User: The target is a heme-binding protein from Acinetobacter, possibly one domain of it, and the binder is a 64-residue minibinder.

Target sequence: MKNIKDFIEKIEEIAVIQDVGLCVSLLDDKGEQIFFIKIGPAIPLSTEFSQLKAKTSYLFQADNHEVYASIKGLGQVALFDQNYCFIDGGKVVANPSGKKQYLGVSSTAPLKDKEIAEQLGQLLVRKV

Starting binder: MELGPLESIEELLEVIPTLKYPPEIDVTFTNGMRLSIRNESPIKLDPVVRQQLEDAIEEAKALQ

Predicted complex (target, then binder):
């Protein structure tokens, strides 16, 4: 294990700087949750969506906005249902060992979730 | 950085007191055990992990 302390510190830094409540979920290469945090004035919906965004990214093996675009492009709108969350903020991450992980980010400012997920995902792919 | 299941709770106990916001955290340990940290309820844990957490929290409070 490396540096869960640094990851948590970065998450709080983002929550403070962006003035948001923030939930972050991380799944391993088997889609099992290995980390979840709720920090700041998050709402219960953010807990659920952070977990569902990560699971959706795992099940479809792609970032959520890519999955959304593919479903629309194929006209497969029946796949849009309550078992998935295709809102931005779900991301596939290749960690330094080459195994994939799946990140889900949900905040009280949903328009920021994609950028937050990109920042945290970049931290996870970097060798430290 | 590379994140995976935890071998110990030491990093959590180091970071939690430094945060502006009291967090809610779920983690998985390398032996498959899970820890949920919440403000309001006891957590069902392996007794050894629970005792280590309680001891470390008490020690951190004593240093403040």
């Amino acid at each position: 294990m490396k540096n869960i302390k640094d990851f948590i510190e970065k998450i709080e830094e983002i929550a403070v700087i962006q003035d948001v409540g923030l939930c972050v979920s991380l799944l391993d290469d088997k889609g099992e949750q290995i980390f979840f945090i709720k920090i700041g004035p998050a709402i219960p919906l953010s807990t659920e969506f952070s977990q569902l965004k990560a699971k959706t990214s795992y099940l479809f093996q792609a970032d959520n906005h890519e999955v959304y675009a593919s479903i629309k492009g194929l006209g497969q709108v029946a796949l849009f249902d309550q078992n998935y969350c295709f809102i931005d903020g779900g991301k596939v991450v290749a960690n330094p060992s080459g195994k994939k992980q799946y990140l889900g980010v949900s905040s009280t400012a949903p328009l920021k979730d994609k950028e937050i997920a990109e920042q945290l995902g970049q931290l996870l792919v970097r060798k430290v | 950085m590379e994140l995976g299941p935890l071998e110990s709770i030491e990093e959590l106990l180091e970071v939690i007191p430094t945060l502006k916001y009291p967090p809610e955290i779920d983690v998985t340990f390398t032996n498959g055990m899970r820890l949920s940290i919440r403000n309001e309820s006891p957590i069902k844990l392996d007794p050894v992990v629970r005792q280590q957490l309680e001891d470390a929290i008490e020690e951190a409070k004593a240093l403040q």

What is the site like?

Reply: The binder's first strand pairs with the target strand running from I34 to I39. Its opening loop and first helix lie against the target's N-terminal helix, with the loop also reaching target L123 and L124. All structures and outcomes here are model predictions; none is measured.

User: Could the binder mutations E2D/D26K/T28R/I57Y weaken the interaction with the target?

Reply: Unlikely; they are predicted to strengthen it, and the variant becomes the parent sequence. Loop position 2 trades a hydrogen bond with target S97 for one with N95. On the strand, R28 adds a salt bridge to target D28, while K26 keeps the backbone pairing with target F36. Position 57, in the second helix, makes no lasting contact either way. No single mutation can take the credit.

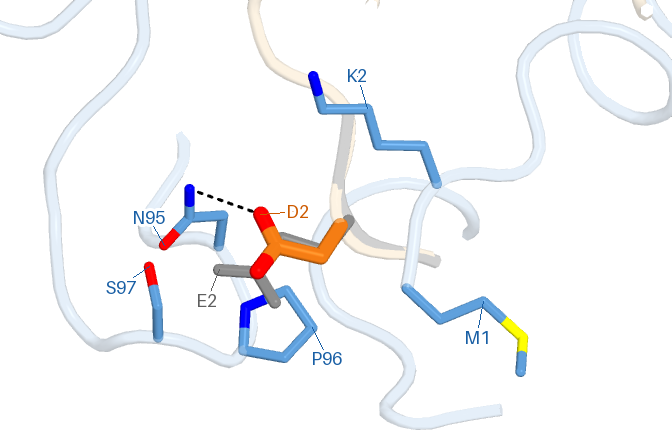
E2D near target N95, P96 and S97, with the old side chain gray, the new one orange and target residues blue. Dashes in these pictures mark polar contacts in a single prediction; the text goes by what most predictions agree on, which may be fewer bonds.

User: Is complex formation favoured or disfavoured by P5A?

Reply: Disfavoured, by prediction. This loop position loses its backbone hydrogen bond to target K2, and binder D2 loses its bond to target N95. Proline's rigidity may hold the loop in shape.

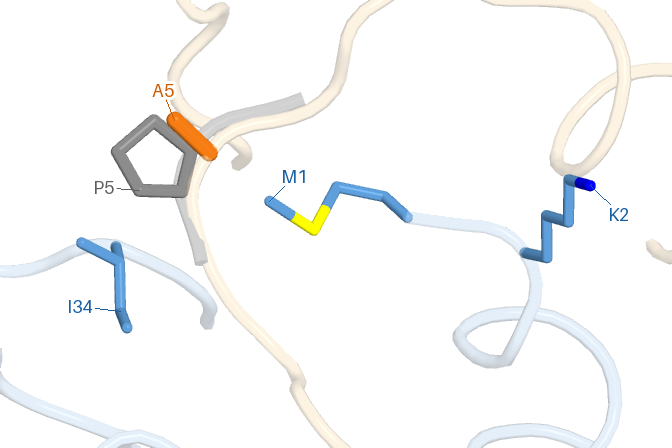
P5A beside target M1, K2 and I34.

User: Is binding gained or reduced with P5L/E11I/K20E/P22R?

Reply: Predicted binding is greatly reduced, with no reliable placement of the binder. Two loop prolines go, along with helix residue E11's hydrogen bonds to the backbone of target I4 and K5, which isoleucine's side chain cannot make. K20E also brings negative charge near target E12. Any of these could contribute.

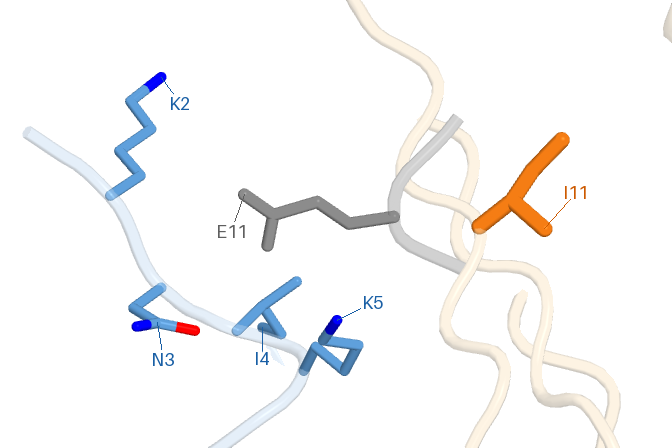
E11I overlaid on the parent's pose, with target K2, N3, I4 and K5.

User: Could E24S weaken the interaction?

Reply: Yes, it likely weakens it sharply, leaving the binding pose uncertain. In the parent sequence, strand residue E24 rests against target F36 and meets target K38 through both backbone pairing and a salt bridge. Serine is short and uncharged, so it probably gives this strand less support.

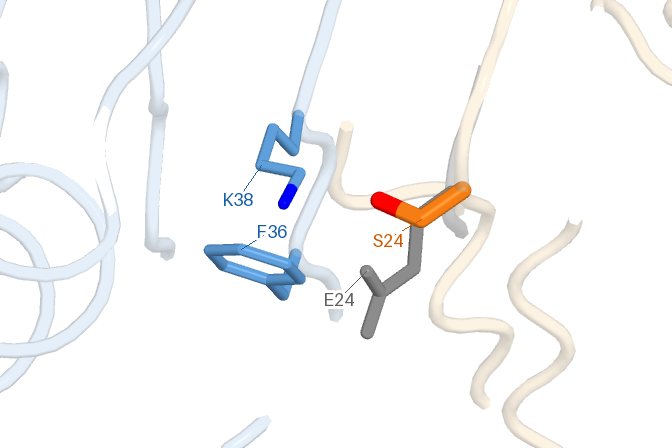
E24S overlaid on the parent's pose, with target F36 and K38.

User: Is complex formation favoured or disfavoured by E7Y/L12I/L19M/R34L?

Reply: Strongly disfavoured in the prediction, and no dependable pose emerges. Binder L19 sat against target I8 and E12, and R34, on the second strand, hydrogen-bonded to target Q33's backbone, which a leucine side chain cannot do. E7 and L12 only grazed the target. The cause can't be singled out.

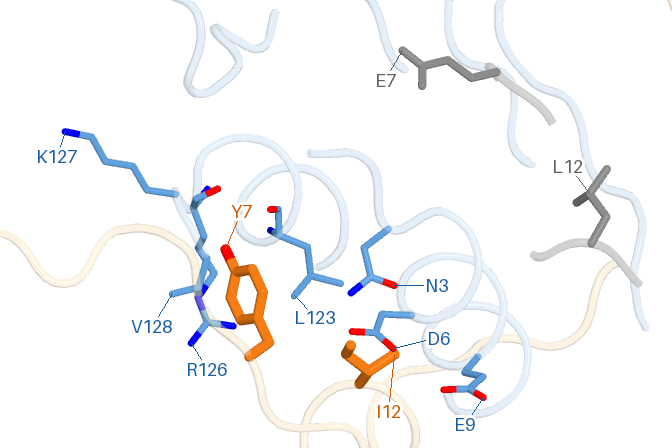
E7Y and L12I overlaid on the parent's pose, with target N3, D6, E9, L123 and R126.

User: Is binding gained or reduced with D2E/Y21N/E24D/V27I?

Reply: It is expected to fall steeply, without a trustworthy pose. Binder Y21 spread its loop-borne ring across target V16, I39, G40 and P41, a surface asparagine is too small to cover. Position 24 also shortens, while positions 2 and 27 grow, so the ring is only one suspect.

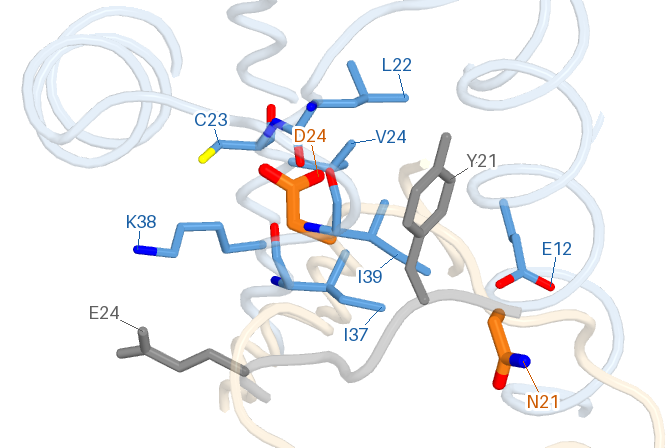
Y21N and E24D overlaid on the parent's pose, with target E12, I37, K38 and I39.

User: Could V27A weaken the interaction?

Reply: Yes, it likely weakens it greatly, and the model cannot settle on a pose. Strand residue V27 leaned on target F35. Alanine offers less hydrophobic bulk and suits strands less well than branched valine.

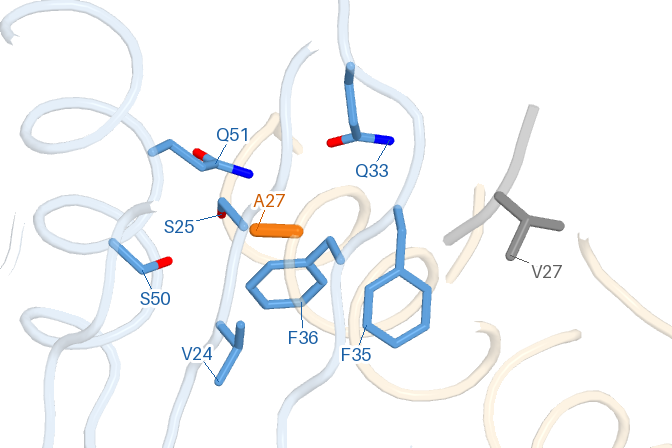
V27A overlaid on the parent's pose, with target Q33, F35 and F36.

User: Is complex formation favoured or disfavoured by R28N?

Reply: It is predicted to be disfavoured. Asparagine keeps the hydrogen bond to target Q33's backbone but loses the salt bridge to target D28 and the backbone pairing with I34. Those losses need not be the cause; asparagine's poor fit to strands may matter more.

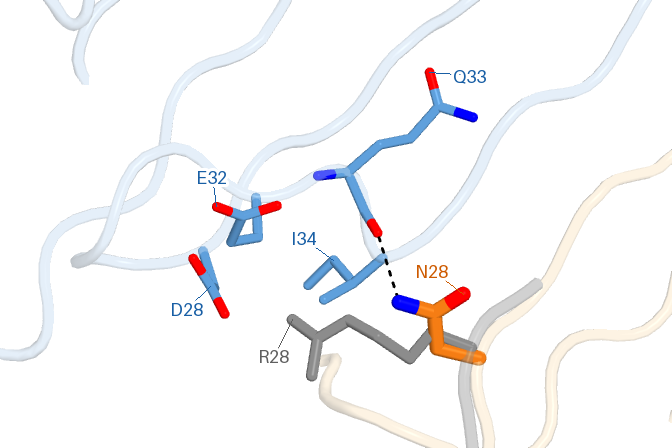
R28N among target D28, E32, Q33 and I34.

User: Is binding gained or reduced with G4E?

Reply: Reduced, as modelled. This loop glycine only brushed target K2 and I34. Glutamate adds no firm contact, and binder D2 loses its bond to target N95. The loop may need glycine's flexibility or small size.

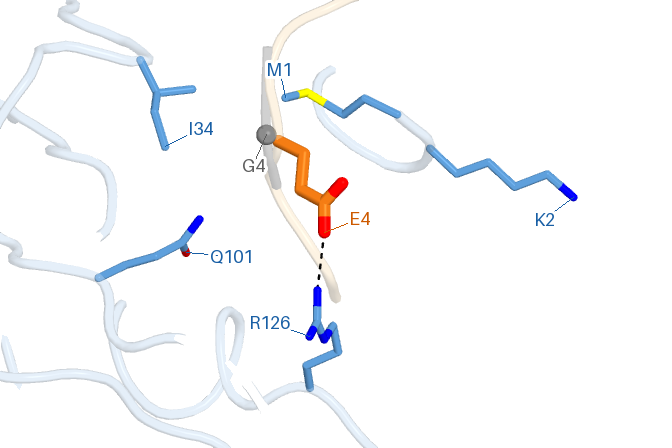
G4E near target M1, K2, I34 and Q101.

User: Could P23V weaken the interaction?

Reply: Unlikely; it is predicted to strengthen it greatly, and this becomes the parent sequence. Proline touched target I37, whereas valine reaches both I37 and I39. A branched hydrophobic residue plausibly suits both these isoleucines and the strand it sits in. Binder R34 also gains a salt bridge to target E32. The gain comes even though binder E24 loses its salt bridge, R28 loses its backbone pairing, and binder R38 approaches the like-charged target K38.

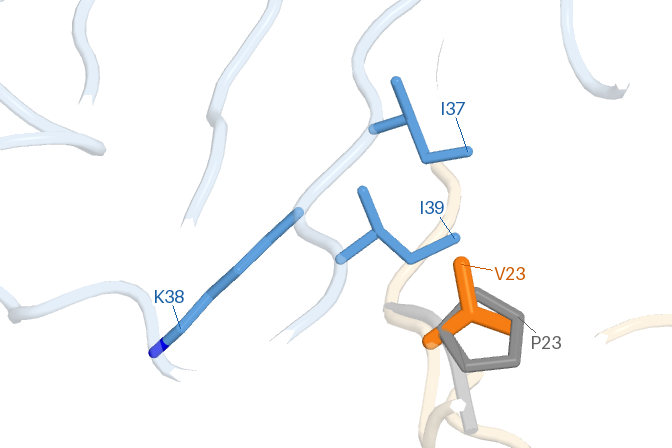
P23V beside target I37, K38 and I39.

User: Is complex formation favoured or disfavoured by L12I/L19I/I25L/R28P?

Reply: Heavily disfavoured, the model predicts. Binder L25 adds target I8 and F35 to its I37 contact, but positions 12 and 19 loosen against the target helix, and binder E11 loses hydrogen bonds there. P28 gives up arginine's polar contacts and puts a strand-breaking residue in the paired strand. The blame can't be divided.

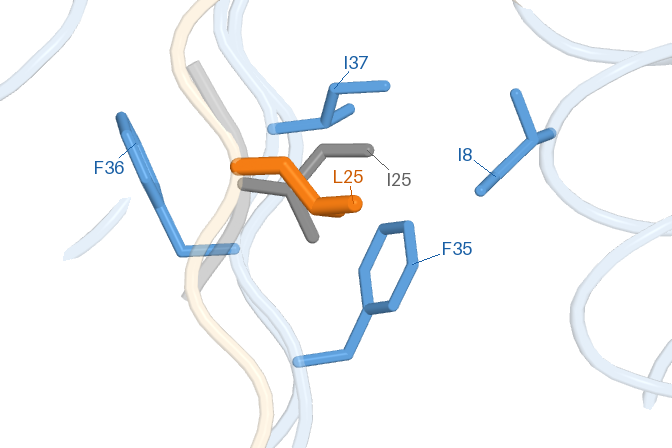
I25L with target I8, F35, F36 and I37.

User: Is binding gained or reduced with G4W/E24W/I25T/K26M?

Reply: Sharply reduced, by prediction. Binder W4 nestles among target I4, F7, L26, I34 and F35, but binder M1 loses target N3, D6 and F7. Positions 24 and 26 keep their backbone pairing, and T25 sets a polar group beside target I37. A displaced loop is one possible cause, tangled with the strand mutations.

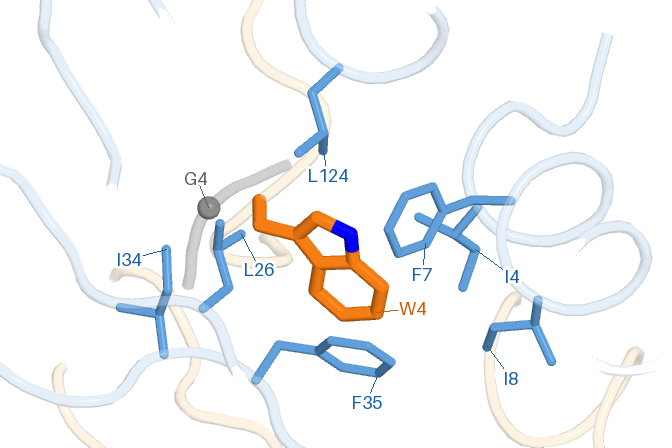
G4W among target I4, F7, L26, I34 and F35.

User: Could G4I weaken the interaction?

Reply: Yes, it likely weakens it. Isoleucine reaches the same hydrophobic patch as tryptophan, while binder M1 loses target N3, D6 and its backbone bond with L123. Binder L3 already uses much of this patch in the parent sequence, so the new side chain probably rearranges the loop at a net cost.

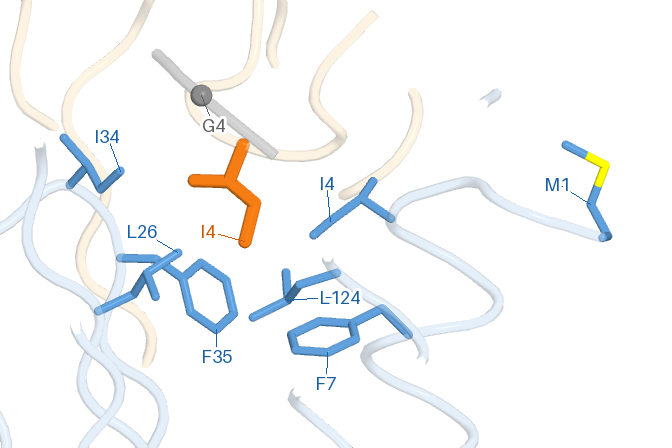
G4I among target I4, F7, L26, I34 and F35.

User: With V23 now present, is complex formation favoured or disfavoured by V27A?

Reply: Again strongly disfavoured in the prediction. Here V27 only skims target I4, I34 and F35, and alanine skims just I34. Binder E11 also loses hydrogen bonds to the target helix. Such light direct contact hardly explains the drop, so valine may be supporting the binder's own strand or core.

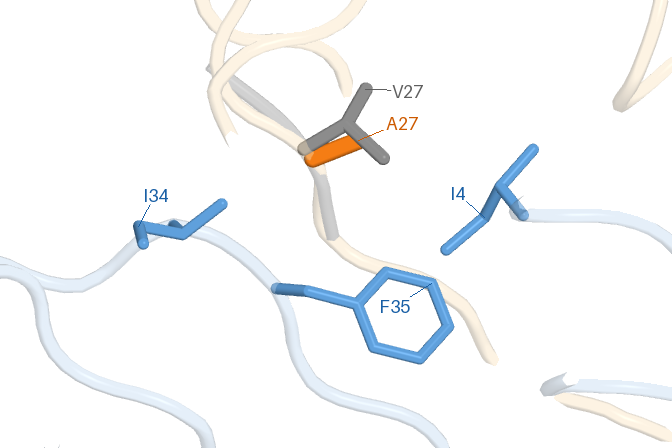
V27A near target I4, I34 and F35.

User: Is binding gained or reduced with R28V?

Reply: Neither; predicted binding is about the same, and R28 stays. Valine keeps the contact with target I34 but loses the bonds to target D28 and Q33, so the salt bridge looks dispensable. Arginine and valine both suit strands better than asparagine or proline, which may explain this position's pattern.

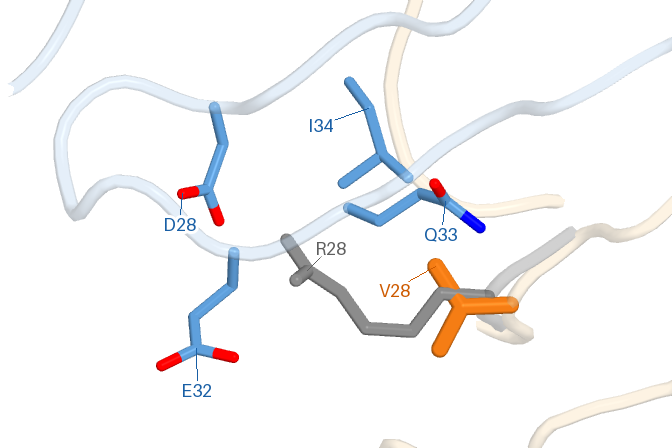
R28V among target D28, E32, Q33 and I34.

User: Could M1Y weaken the interaction?

Reply: Yes, it likely does. Tyrosine keeps most of the terminal methionine's contacts and adds target R126 and V128, but lets go of target L124, while binder D2 loses N95. Flexible methionine may fit between the target's helices better than a rigid ring.

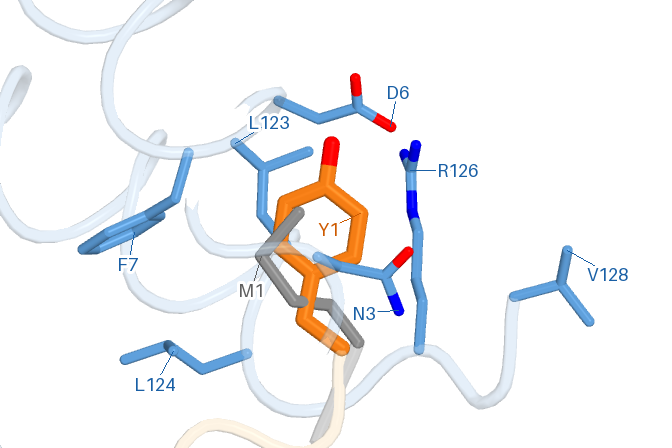
M1Y with target D6, F7, L123, L124, R126 and V128.

User: Is complex formation favoured or disfavoured by E11D?

Reply: Neither; formation is predicted to be about unaffected, and E11 stays. Glutamate caps the target helix through hydrogen bonds to the backbone of N3, I4 and K5. Shorter aspartate loses these but still touches target I4 and K5. Its negative charge may remain useful at the helix's partly positive end.

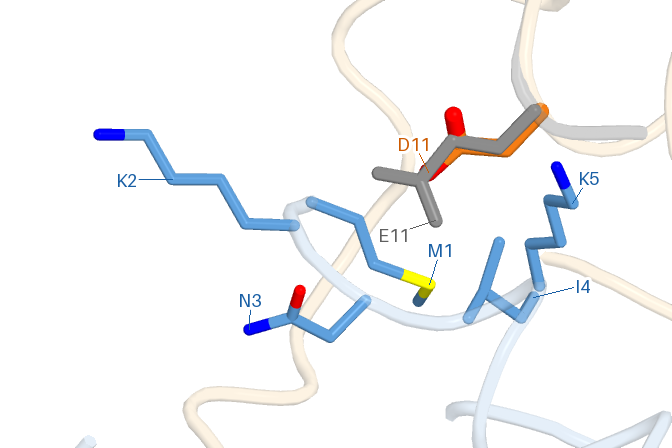
E11D beside target N3, I4 and K5.

User: Which design comes out best overall?

Reply: The one from round 10, carrying E2D/P23V/D26K/T28R/I57Y. It is predicted to bind far better than the start, with a confidently modelled interface.

Final binder: MDLGPLESIEELLEVIPTLKYPVEIKVRFTNGMRLSIRNESPIKLDPVVRQQLEDAYEEAKALQ

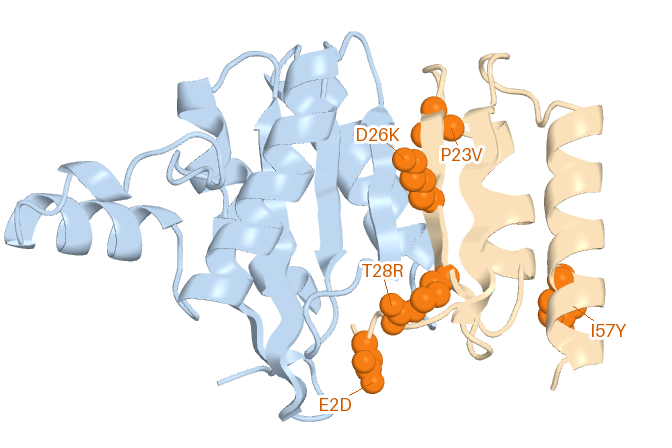
The whole final complex, with the target pale blue, the binder pale orange and side chains that differ from the start as orange spheres.

User: What does this target want from a binder?

Reply: The predictions favour a well-formed strand paired with target F36 and K38. Along it, they favour valine at binder position 23 against target I37 and I39, glutamate over serine at 24, and valine over alanine at 27. Position 28 takes arginine or valine about equally.

In the opening loop, they favour flexible M1 against target F7, L123 and L124, with glycine at 4 and proline at 5. Either acidic residue serves at 11, by the start of the target helix. Binder L3, V15, L19, Y21 and I25 supply further hydrophobic contact, though none is tested alone.

They argue against a side chain at 4, a ring at 1, shrinking 24 or 27, and asparagine or probably proline at 28. Extra hydrophobic contact appears to pay only when the surrounding loop and strand keep their hold.